The target was a bacterial L-fucose mutarotase: MPRLYYALDLRDDPAAIAEYEDWHRPGVVWPEVVASIRAAGIEDMEIFRTGNRLVMMVQVPDGYDAGSRRAADADNPRVQAWEGLMDRYQQRLPWARPGEKWVPMRGIFSLKEALAGSGTTPRSGGADG

The starting binder was a nanobody (VHH): QVQLVESGGGLVQTGDSLRLSCAASGRTFIIAVMGWFRQAPGKERELVAAIRWSDGDTYYADFAKGRFTISRDNAKNMLYLRMSSLKPEDTAVYYCAAWILFLGIRLSPSADYWGQGTQVTVSS

Predicted complex (target, then binder):
């Protein structure tokens, strides 16, 4: 089950950072947002912070076809309101491309791939993504 | 669920200016970013410019900087591209495009909605 990683910043303001974290606590995050994540076909999602930098992991099913149409169908006014709230705390990375807010991260090392290539013939289908 | 319709293309001479328009309709509240792509004969479609719908933040391809201006009118759901100092190499079909973000995530590698395209031809 592929895991996708994204980066984003928060405004570098300790009070804003604390409020952002509070919004994501269990029981505080809006139930409609959680329901929409599941309806979009996302299997798991986690967000990590160091300083004002965030990293998000999104886990999707094998063969997940990016899910743009399913995500569009799962979207609604409450989810849009949640995004509006999050915008108050977030700031774009300097290298974000047009159409990016959370910036996708490129994998540069996989222990699993390194171990598979050290003493075996190459596998059909290649490495994990 | 979102429809995009371009207008304003045509035949112009080198050095002329031209303004393209794109009307968005339907579930427009889901649009996070809009932009213009172009495709010249025998070439791949390429991004020209994009604008974030909420705050008007813009991006331009290098060939467009200083010559093209993207803008939007949120109240009318209109996207514009003003092209000046046009050159024969700007000849292409120009497409209006829209991206959705789900919880700030772009889950598709390409734009989610496209217009039909409008031809711009720049004669020498």
């Amino acid at each position: 089950m592929p895991r996708l990683y994204y980066a984003l910043d928060l405004r570098d303001d300790p009070a804003a950072i604390a409020e952002y974290e509070d919004w994501h606590r269990p029981g505080v995050v809006w139930p409609e947002v959680v329901a929409s994540i599941r309806a979009a076909g996302i299997e798991d999602m986690e967000i990590f912070r160091t300083g004002n930098r965030l990293v998000m992991m999104v886990q999707v099913p094998d063969g997940y076809d990016a899910g743009s149409r399913r995500a569009a169908d799962a979207d609604n006014p409450r989810v849009q309101a949640w995004e509006g709230l999050m915008d108050r705390y977030q700031q774009r990375l300097p290298w974000a491309r047009p159409g990016e807010k959370w910036v996708p991260m490129r994998g540069i090392f996989s222990l699993k791939e390194a171990l598979a290539g050290s003493g075996t013939t190459p596998r059909s289908g290649g490495a994990d993504g | 669920q979102v429809q995009l319709v371009e207008s304003g293309g045509g035949l112009v001479q080198t050095g002329d200016s031209l303004r393209l328009s794109c009307a968005a309709s339907g579930r427009t509240f889901i649009i996070a970013v809009m932009g213009w792509f172009r495709q010249a004969p025998g070439k791949e479609r390429e991004l020209v410019a994009a604008i974030r719908w909420s705050d008007g933040d813009t991006y331009y391809a290098d060939f467009a900087k200083g010559r093209f201006t993207i803008s939007r009118d949120n109240a009318k759901n209109m996207l514009y591209l003003r092209m000046s100092s046009l050159k024969p190499e700007d000849t292409a079909v120009y497409y209006c495009a829209a991206w959705i973000l789900f919880l700030g995530i772009r889950l598709s590698p390409s734009a989610d909605y496209w217009g039909q395209g409008t031809q711009v031809t720049v004669s020498s």

The site combined target helices, which carried Ile37, Arg70, Val79, Glu83 and Asp87, with strand residues Tyr6 and Met56 and loops bearing Asp75, Arg92 and the stretch from Arg97 to Trp102. Residues are numbered sequentially along each chain, not by an antibody scheme. All structures and binding effects here were predicted by computer, and none was measured in a laboratory.

At the start, the binder's CDR3 made most of the contacts. Its Phe102, Leu103 and Ile105 lay against largely hydrophobic target side chains, while its Gly104 formed backbone hydrogen bonds. CDR1 reached toward target Asp75, and CDR2 toward target Arg92 and Pro98. Each mutant was compared with the parent, meaning the best design up to that point.

A50V, in CDR2, left predicted binding about the same. The binder's alanine had rested against target Pro98, whereas the valine only grazed it. The extra hydrophobic bulk bought no new packing, and the swap was not kept.

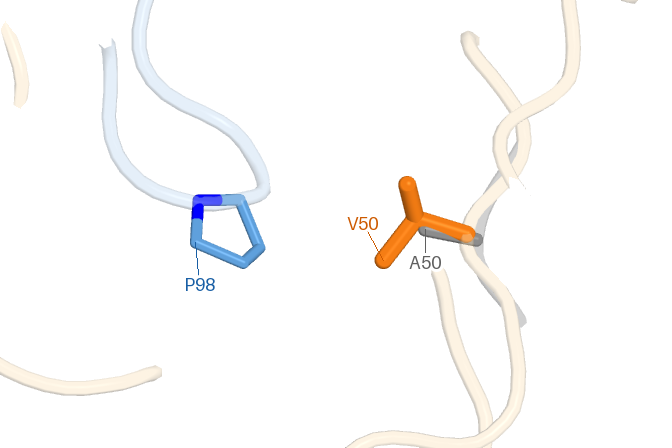
A50V near target Pro98, with the old side chain in gray, the new one in orange and target residues in blue. Dashes in these pictures mark polar contacts in a single prediction; some don't hold up in repeat predictions, and the text doesn't count them.

R52Q, also in CDR2, weakened predicted binding. The binder's Arg52 had packed against target Arg92 despite their shared positive charge. A neutral glutamine might have relieved that repulsion, but the mutant had no reliable pose and was dropped. The arginine's reach or packing may have been worth more than the repulsion cost.

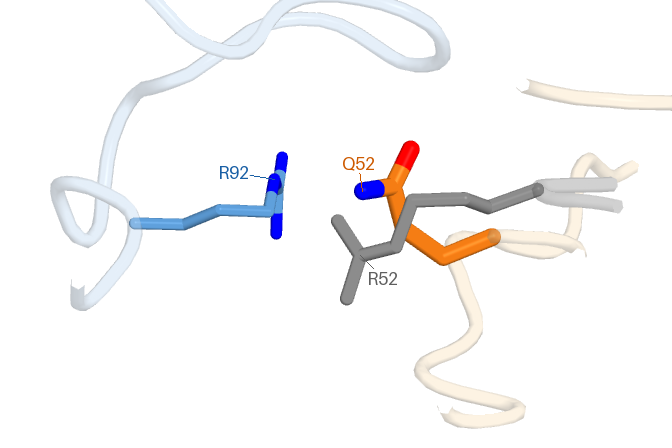
R52Q beside target Arg92.

With L101N in CDR3, predicted binding was much weaker, and no dependable complex emerged. The leucine had only brushed target Asp75, Gly99 and Lys101, so lost contacts hardly explained the result. The parent stayed.

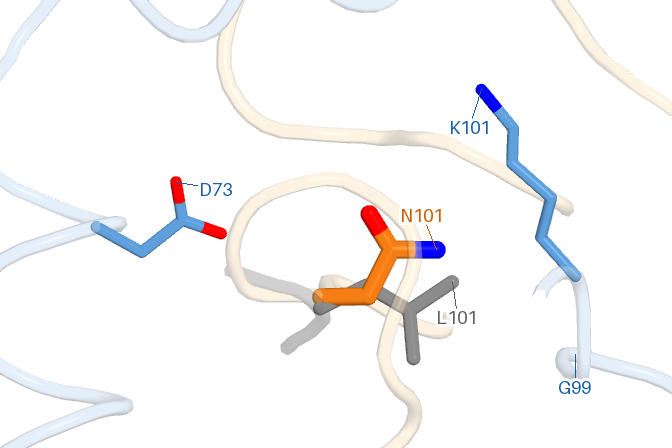
L101N with target Asp73, Gly99 and Lys101.

The CDR3 mutant L101Y + F102W + I105R was predicted to bind far more weakly and was discarded, its placement uncertain. Binder Phe102 had sat among target Ser36, Ile37, Ala40, Ile42 and Ala71, and binder Ile105 against target Tyr6, Met56 and Trp102. Larger rings could have crowded the interface, and arginine would suit a hydrophobic patch poorly, but no single swap could be blamed.

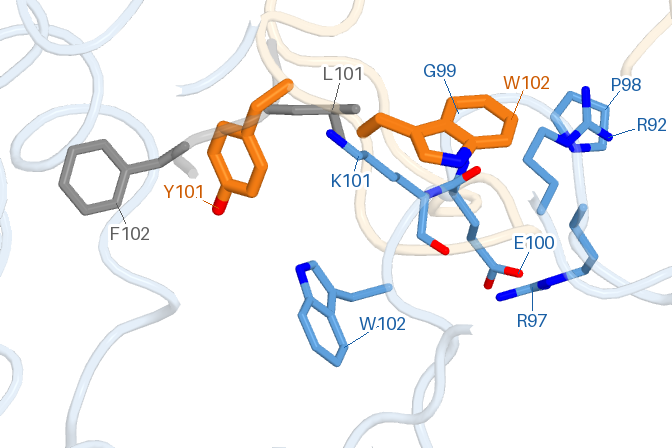
L101Y + F102W laid onto the parent's pose, with target Arg92 and Arg97 through Trp102.

P109Y also sharply reduced predicted binding, leaving no trustworthy pose, and was not retained. This CDR3 proline had made no steady contact with the target. Because proline restricts the backbone, it may have helped to shape the loop that presented the contacting residues.

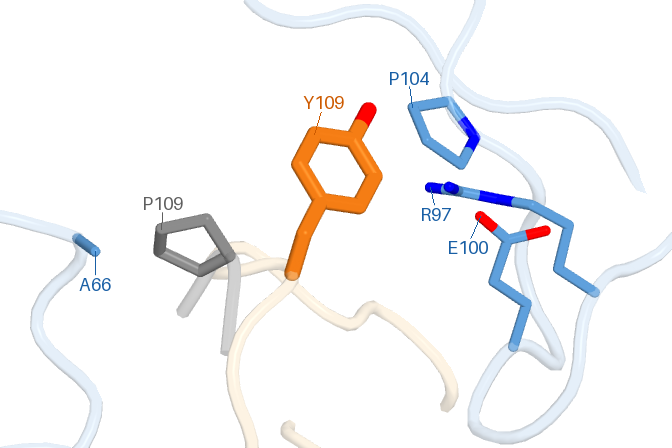
P109Y laid onto the parent's pose, with target Ala66, Arg97, Glu100 and Pro104.

V33Y, in CDR1, strengthened predicted binding and became the parent. Both valine and tyrosine packed against target Gly99. Glycine leaves the backbone exposed, and a flat ring may have covered it better than a short, branched side chain. The gain came even though binder Phe102 lost contact with target Ser36 and Ile42.

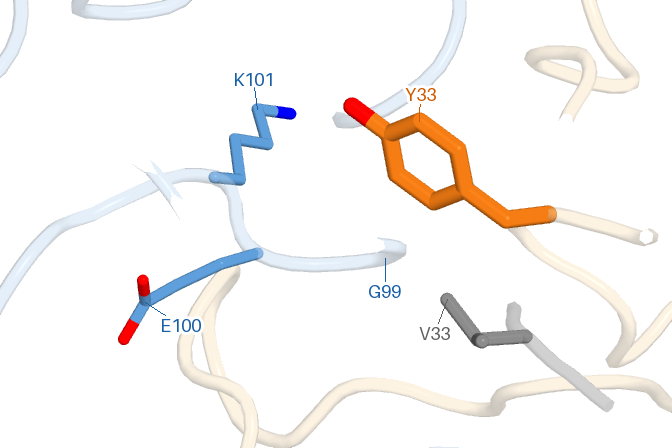
V33Y beside target Gly99, Glu100 and Lys101.

Predicted binding fell steeply with I30S + W99P + R106H, which had no credible pose and was set aside. Binder Ile30 in CDR1 had lightly touched target Asp75 and Gln80. In CDR3, Trp99 had packed on target Gly99, and Arg106 had lain against target Arg97 while hydrogen bonding to the backbone of target Pro98. Losing these contacts or constraining the loop with proline could each have contributed.

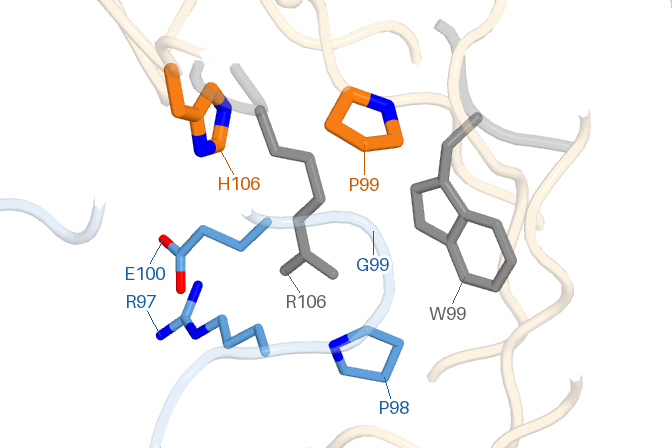
W99P + R106H with target Arg97, Pro98, Gly99 and Glu100.

L101R made predicted binding much weaker, and the parent was unchanged. The binder's leucine now packed against target Lys101, so arginine might have brought like charges together, although the mutant could not be placed reliably. Charge would not explain the earlier result with neutral asparagine, which suggested that shape mattered here too.

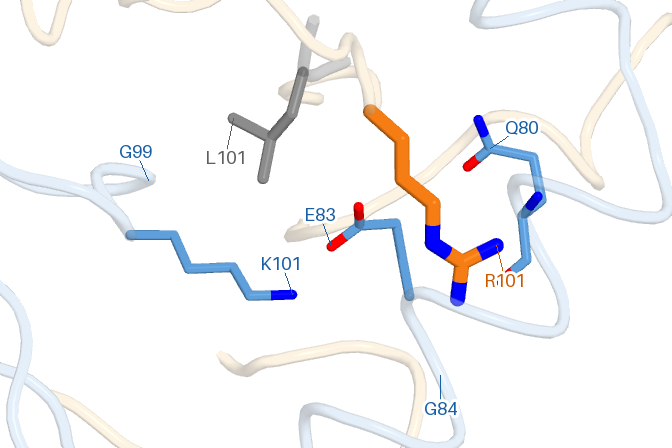
L101R laid onto the parent's pose, with target Gln80, Glu83, Gly84, Gly99 and Lys101.

F29Y, in CDR1, gave stronger predicted binding and joined V33Y in the parent. Phenylalanine had packed against target Asp75 and Pro77. Tyrosine kept the proline contact and hydrogen bonded to Asp75, a natural partner for its hydroxyl. Elsewhere, binder Arg27, Tyr33 and Ser54 gained packing on target Asp75, Lys101 and Asp87, respectively, so the benefit may have extended beyond the swapped residue.

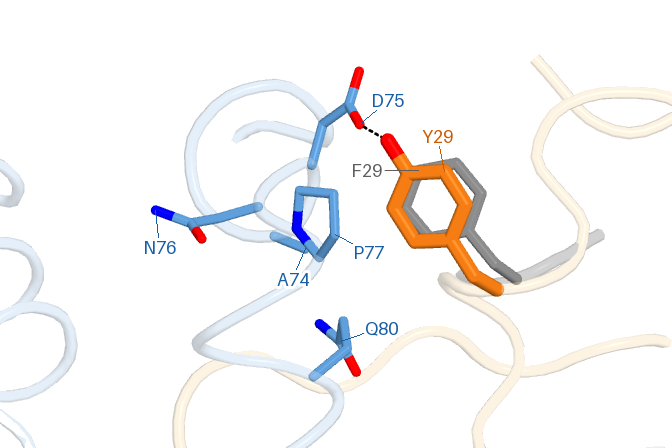
F29Y with target Ala74, Asp75, Asn76, Pro77 and Gln80.

L101T made no appreciable difference to predicted binding. Threonine preserved the backbone hydrogen bond that leucine made to target Gln80 in this parent, and it traded packing on target Lys101 for a hydrogen bond to target Glu83. The exchange apparently came out even, and the parent kept its leucine.

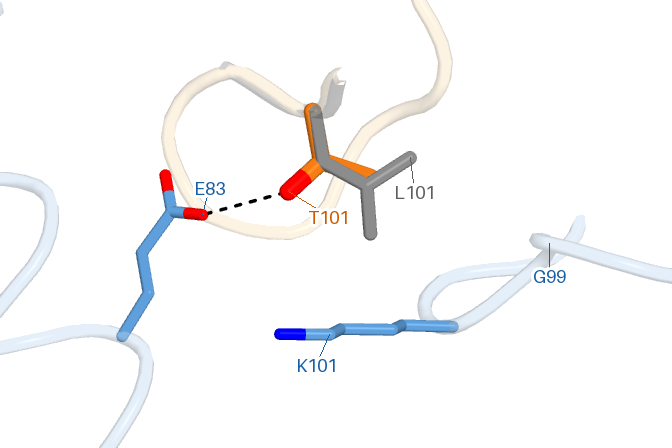
L101T with target Glu83, Gly99 and Lys101.

For R52S + W99F + L101T, predicted binding was far weaker. In the parent, binder Arg52 now formed a salt bridge with target Asp87. The mutant shifted pose, leaving its Ser52 against target Pro98, its Phe99 without a steady partner and its Thr101 just grazing target Arg70. Binder Asp55 gained a salt bridge with target Arg92, but binder Tyr29 lost target Pro77, among other changes. These swaps were not adopted.

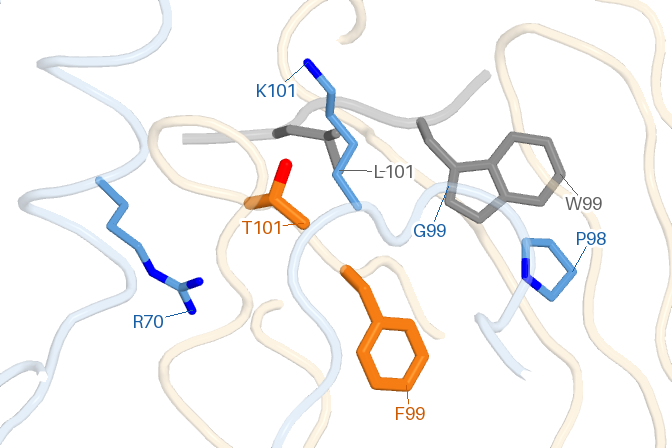
W99F + L101T with target Arg70, Pro98, Gly99 and Lys101.

W99F alone lowered predicted binding and was not kept. Tryptophan had covered target Pro98 and Gly99, while the smaller ring reached only Gly99. Binder Tyr29 and Ile30 gained contacts around target Asp75 and Ala74, but the salt bridge from binder Asp57 to target Arg92 disappeared, as did the backbone hydrogen bond from binder Leu101 to target Gln80. In this setting, the smaller ring seemed to unsettle its neighbors.

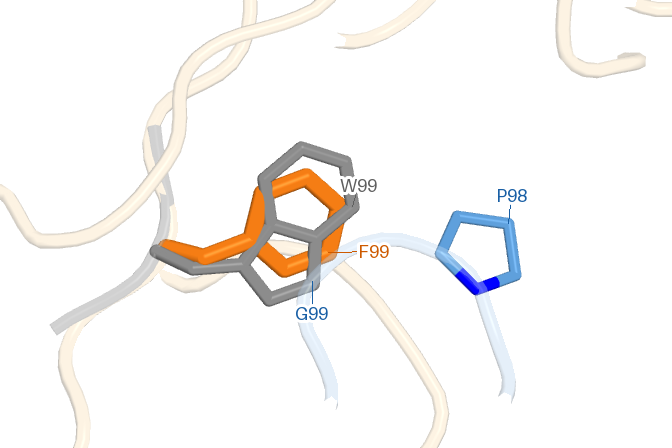
W99F beside target Pro98 and Gly99.

R52S alone produced much weaker predicted binding, with no convincing pose, and was rejected. Serine had neither the length nor the charge to replace the salt bridge to target Asp87. This swap could therefore have accounted for the loss in R52S + W99F + L101T, and together with R52Q it pointed to a preference for arginine here.

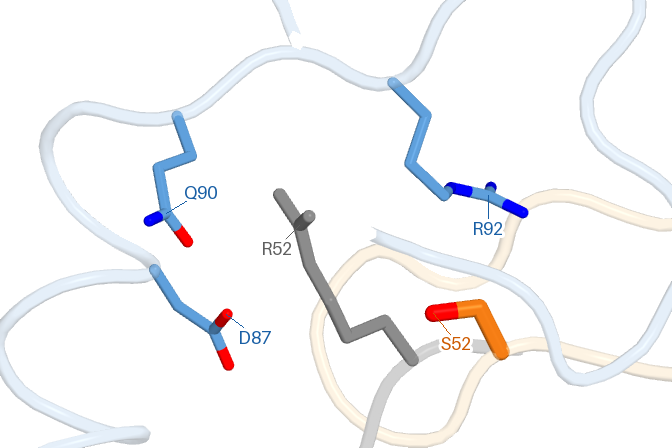
R52S with target Asp87, Gln90 and Arg92.

D57E + I105D + R106Y caused a large drop in predicted binding and was dropped, with no pose that could be trusted. Binder Asp57 in CDR2 had paired with target Arg92, Ile105 had packed on target Tyr6, Met56, Arg69 and Trp102, and Arg106 had engaged target Pro98 through Glu100. Burying aspartate in the isoleucine's place was a plausible cost, though the swaps were not tested separately.

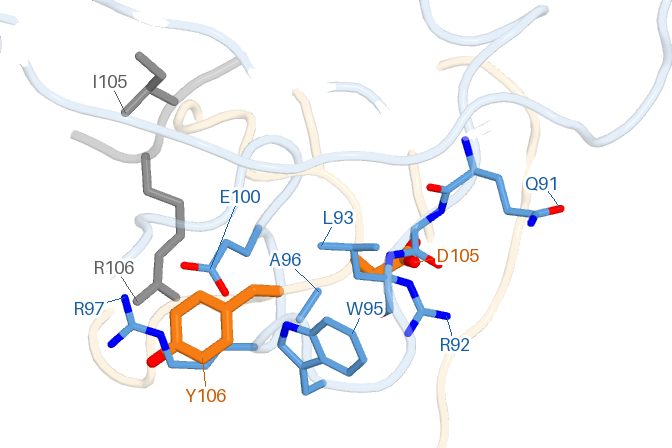
I105D + R106Y laid onto the parent's pose, with target Gln91, Arg92, Leu93, Trp95, Ala96, Arg97 and Glu100.

Predicted binding was essentially unchanged by L107Y in CDR3. Leucine had packed on target Arg69, whereas tyrosine lay against target Ala66 and Arg70. Binder Ile100 also gained contact with target Ala71, and binder Asp112 formed a salt bridge with target Arg70. New contacts did not amount to a net gain, so the parent stood.

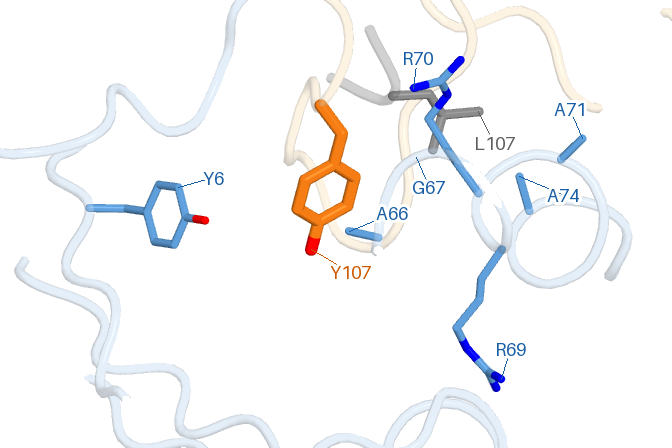
L107Y with target Tyr6, Ala66, Gly67, Arg69, Arg70, Ala71 and Ala74.

Y29N greatly weakened predicted binding, left the pose unresolved and was not carried forward. Asparagine can donate hydrogen bonds, but it lacks the ring that lay against target Pro77 and probably the reach to target Asp75. Since phenylalanine had also been accommodated, the ring appeared to be the basic requirement and the hydroxyl a refinement.

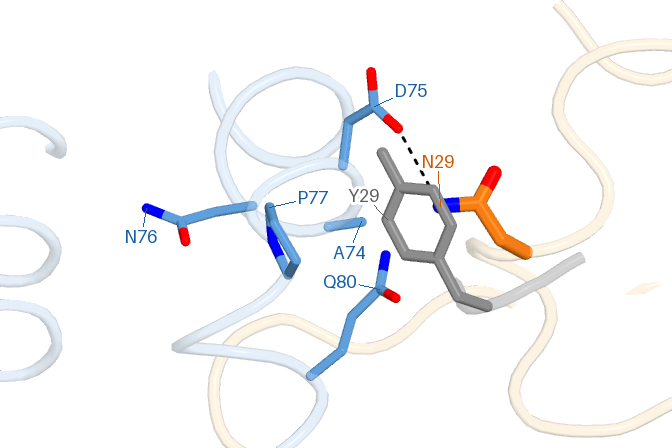
Y29N with target Ala74, Asp75, Asn76, Pro77 and Gln80.

G104E, in CDR3, was predicted to bind much more weakly, and the parent was retained. The glycine's backbone had hydrogen bonded to target Glu83 and to the backbone of target Trp102. No reliable mutant pose was available, but a glutamate could have crowded this close approach or been repelled by Glu83.

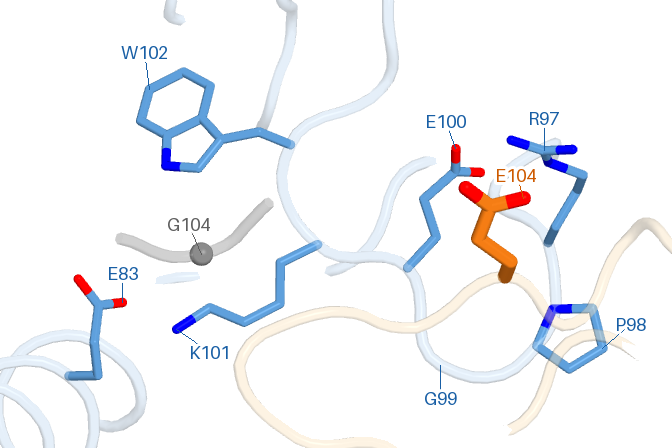
G104E laid onto the parent's pose, with target Glu83 and Arg97 through Trp102.

W99F + L101T + L107Y strengthened predicted binding and became the parent. Binder Phe99 now covered both target Pro98 and Gly99, and binder Thr101 hydrogen bonded to target Gln80 and Glu83. Binder Tyr107 packed on target Ala66 and Arg70 and added a hydrogen bond to target Asp73. Binder Arg52 and Tyr59 gained hydrogen bonds to the backbone of target Asp87 and Gly99, respectively, although binder Asp57 lost its salt bridge. Singly, these swaps had been neutral or unfavorable on the same parent, so the gain belonged to the combination, perhaps through a resettling of CDR3.

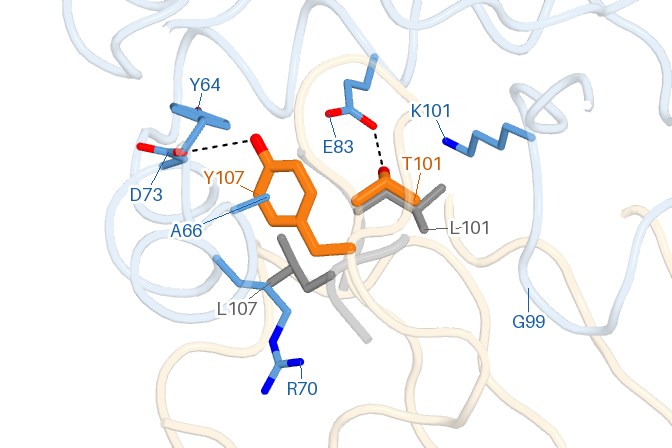
L101T + L107Y with target Tyr64, Ala66, Arg70, Asp73, Glu83, Gly99 and Lys101.

The best design overall was F29Y + V33Y + W99F + L101T + L107Y, with a confidently modelled interface and predicted binding far stronger than at the start: QVQLVESGGGLVQTGDSLRLSCAASGRTYIIAYMGWFRQAPGKERELVAAIRWSDGDTYYADFAKGRFTISRDNAKNMLYLRMSSLKPEDTAVYYCAAFITFLGIRYSPSADYWGQGTQVTVSS

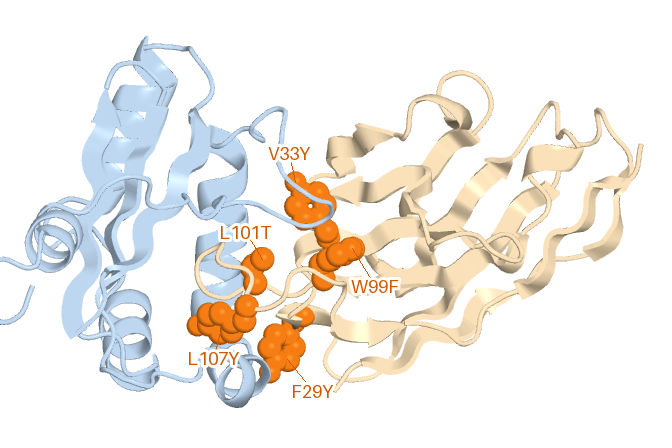
The final complex, with the target in pale blue, the binder in pale orange and side chains that differ from the start as orange spheres.

The predictions favored a binder whose CDR3 combined hydrophobic packing with close backbone contact. Binder Phe102 and Leu103 covered the helical surface around target Ile37, Ala40 and Val79, and binder Ile105 met target Tyr6 and Met56, although these positions were never varied singly. Glycine suited binder position 104, where the backbone bonded to target Glu83 and Trp102.

Around that core, the predictions favored tyrosine at binder position 29 for target Asp75 and Pro77, tyrosine at 33 over target Gly99 and Lys101, and arginine at 52 beside target Asp87. Phenylalanine at binder position 99, threonine at 101 and tyrosine at 107 were favored as a set. The predictions argued against losing the binder's ring at 29 or its arginine at 52, placing asparagine or arginine at 101, putting glutamate at 104, or replacing its Pro109 with tyrosine. Charge at binder position 105 was also suspect, though that evidence came only from combined swaps.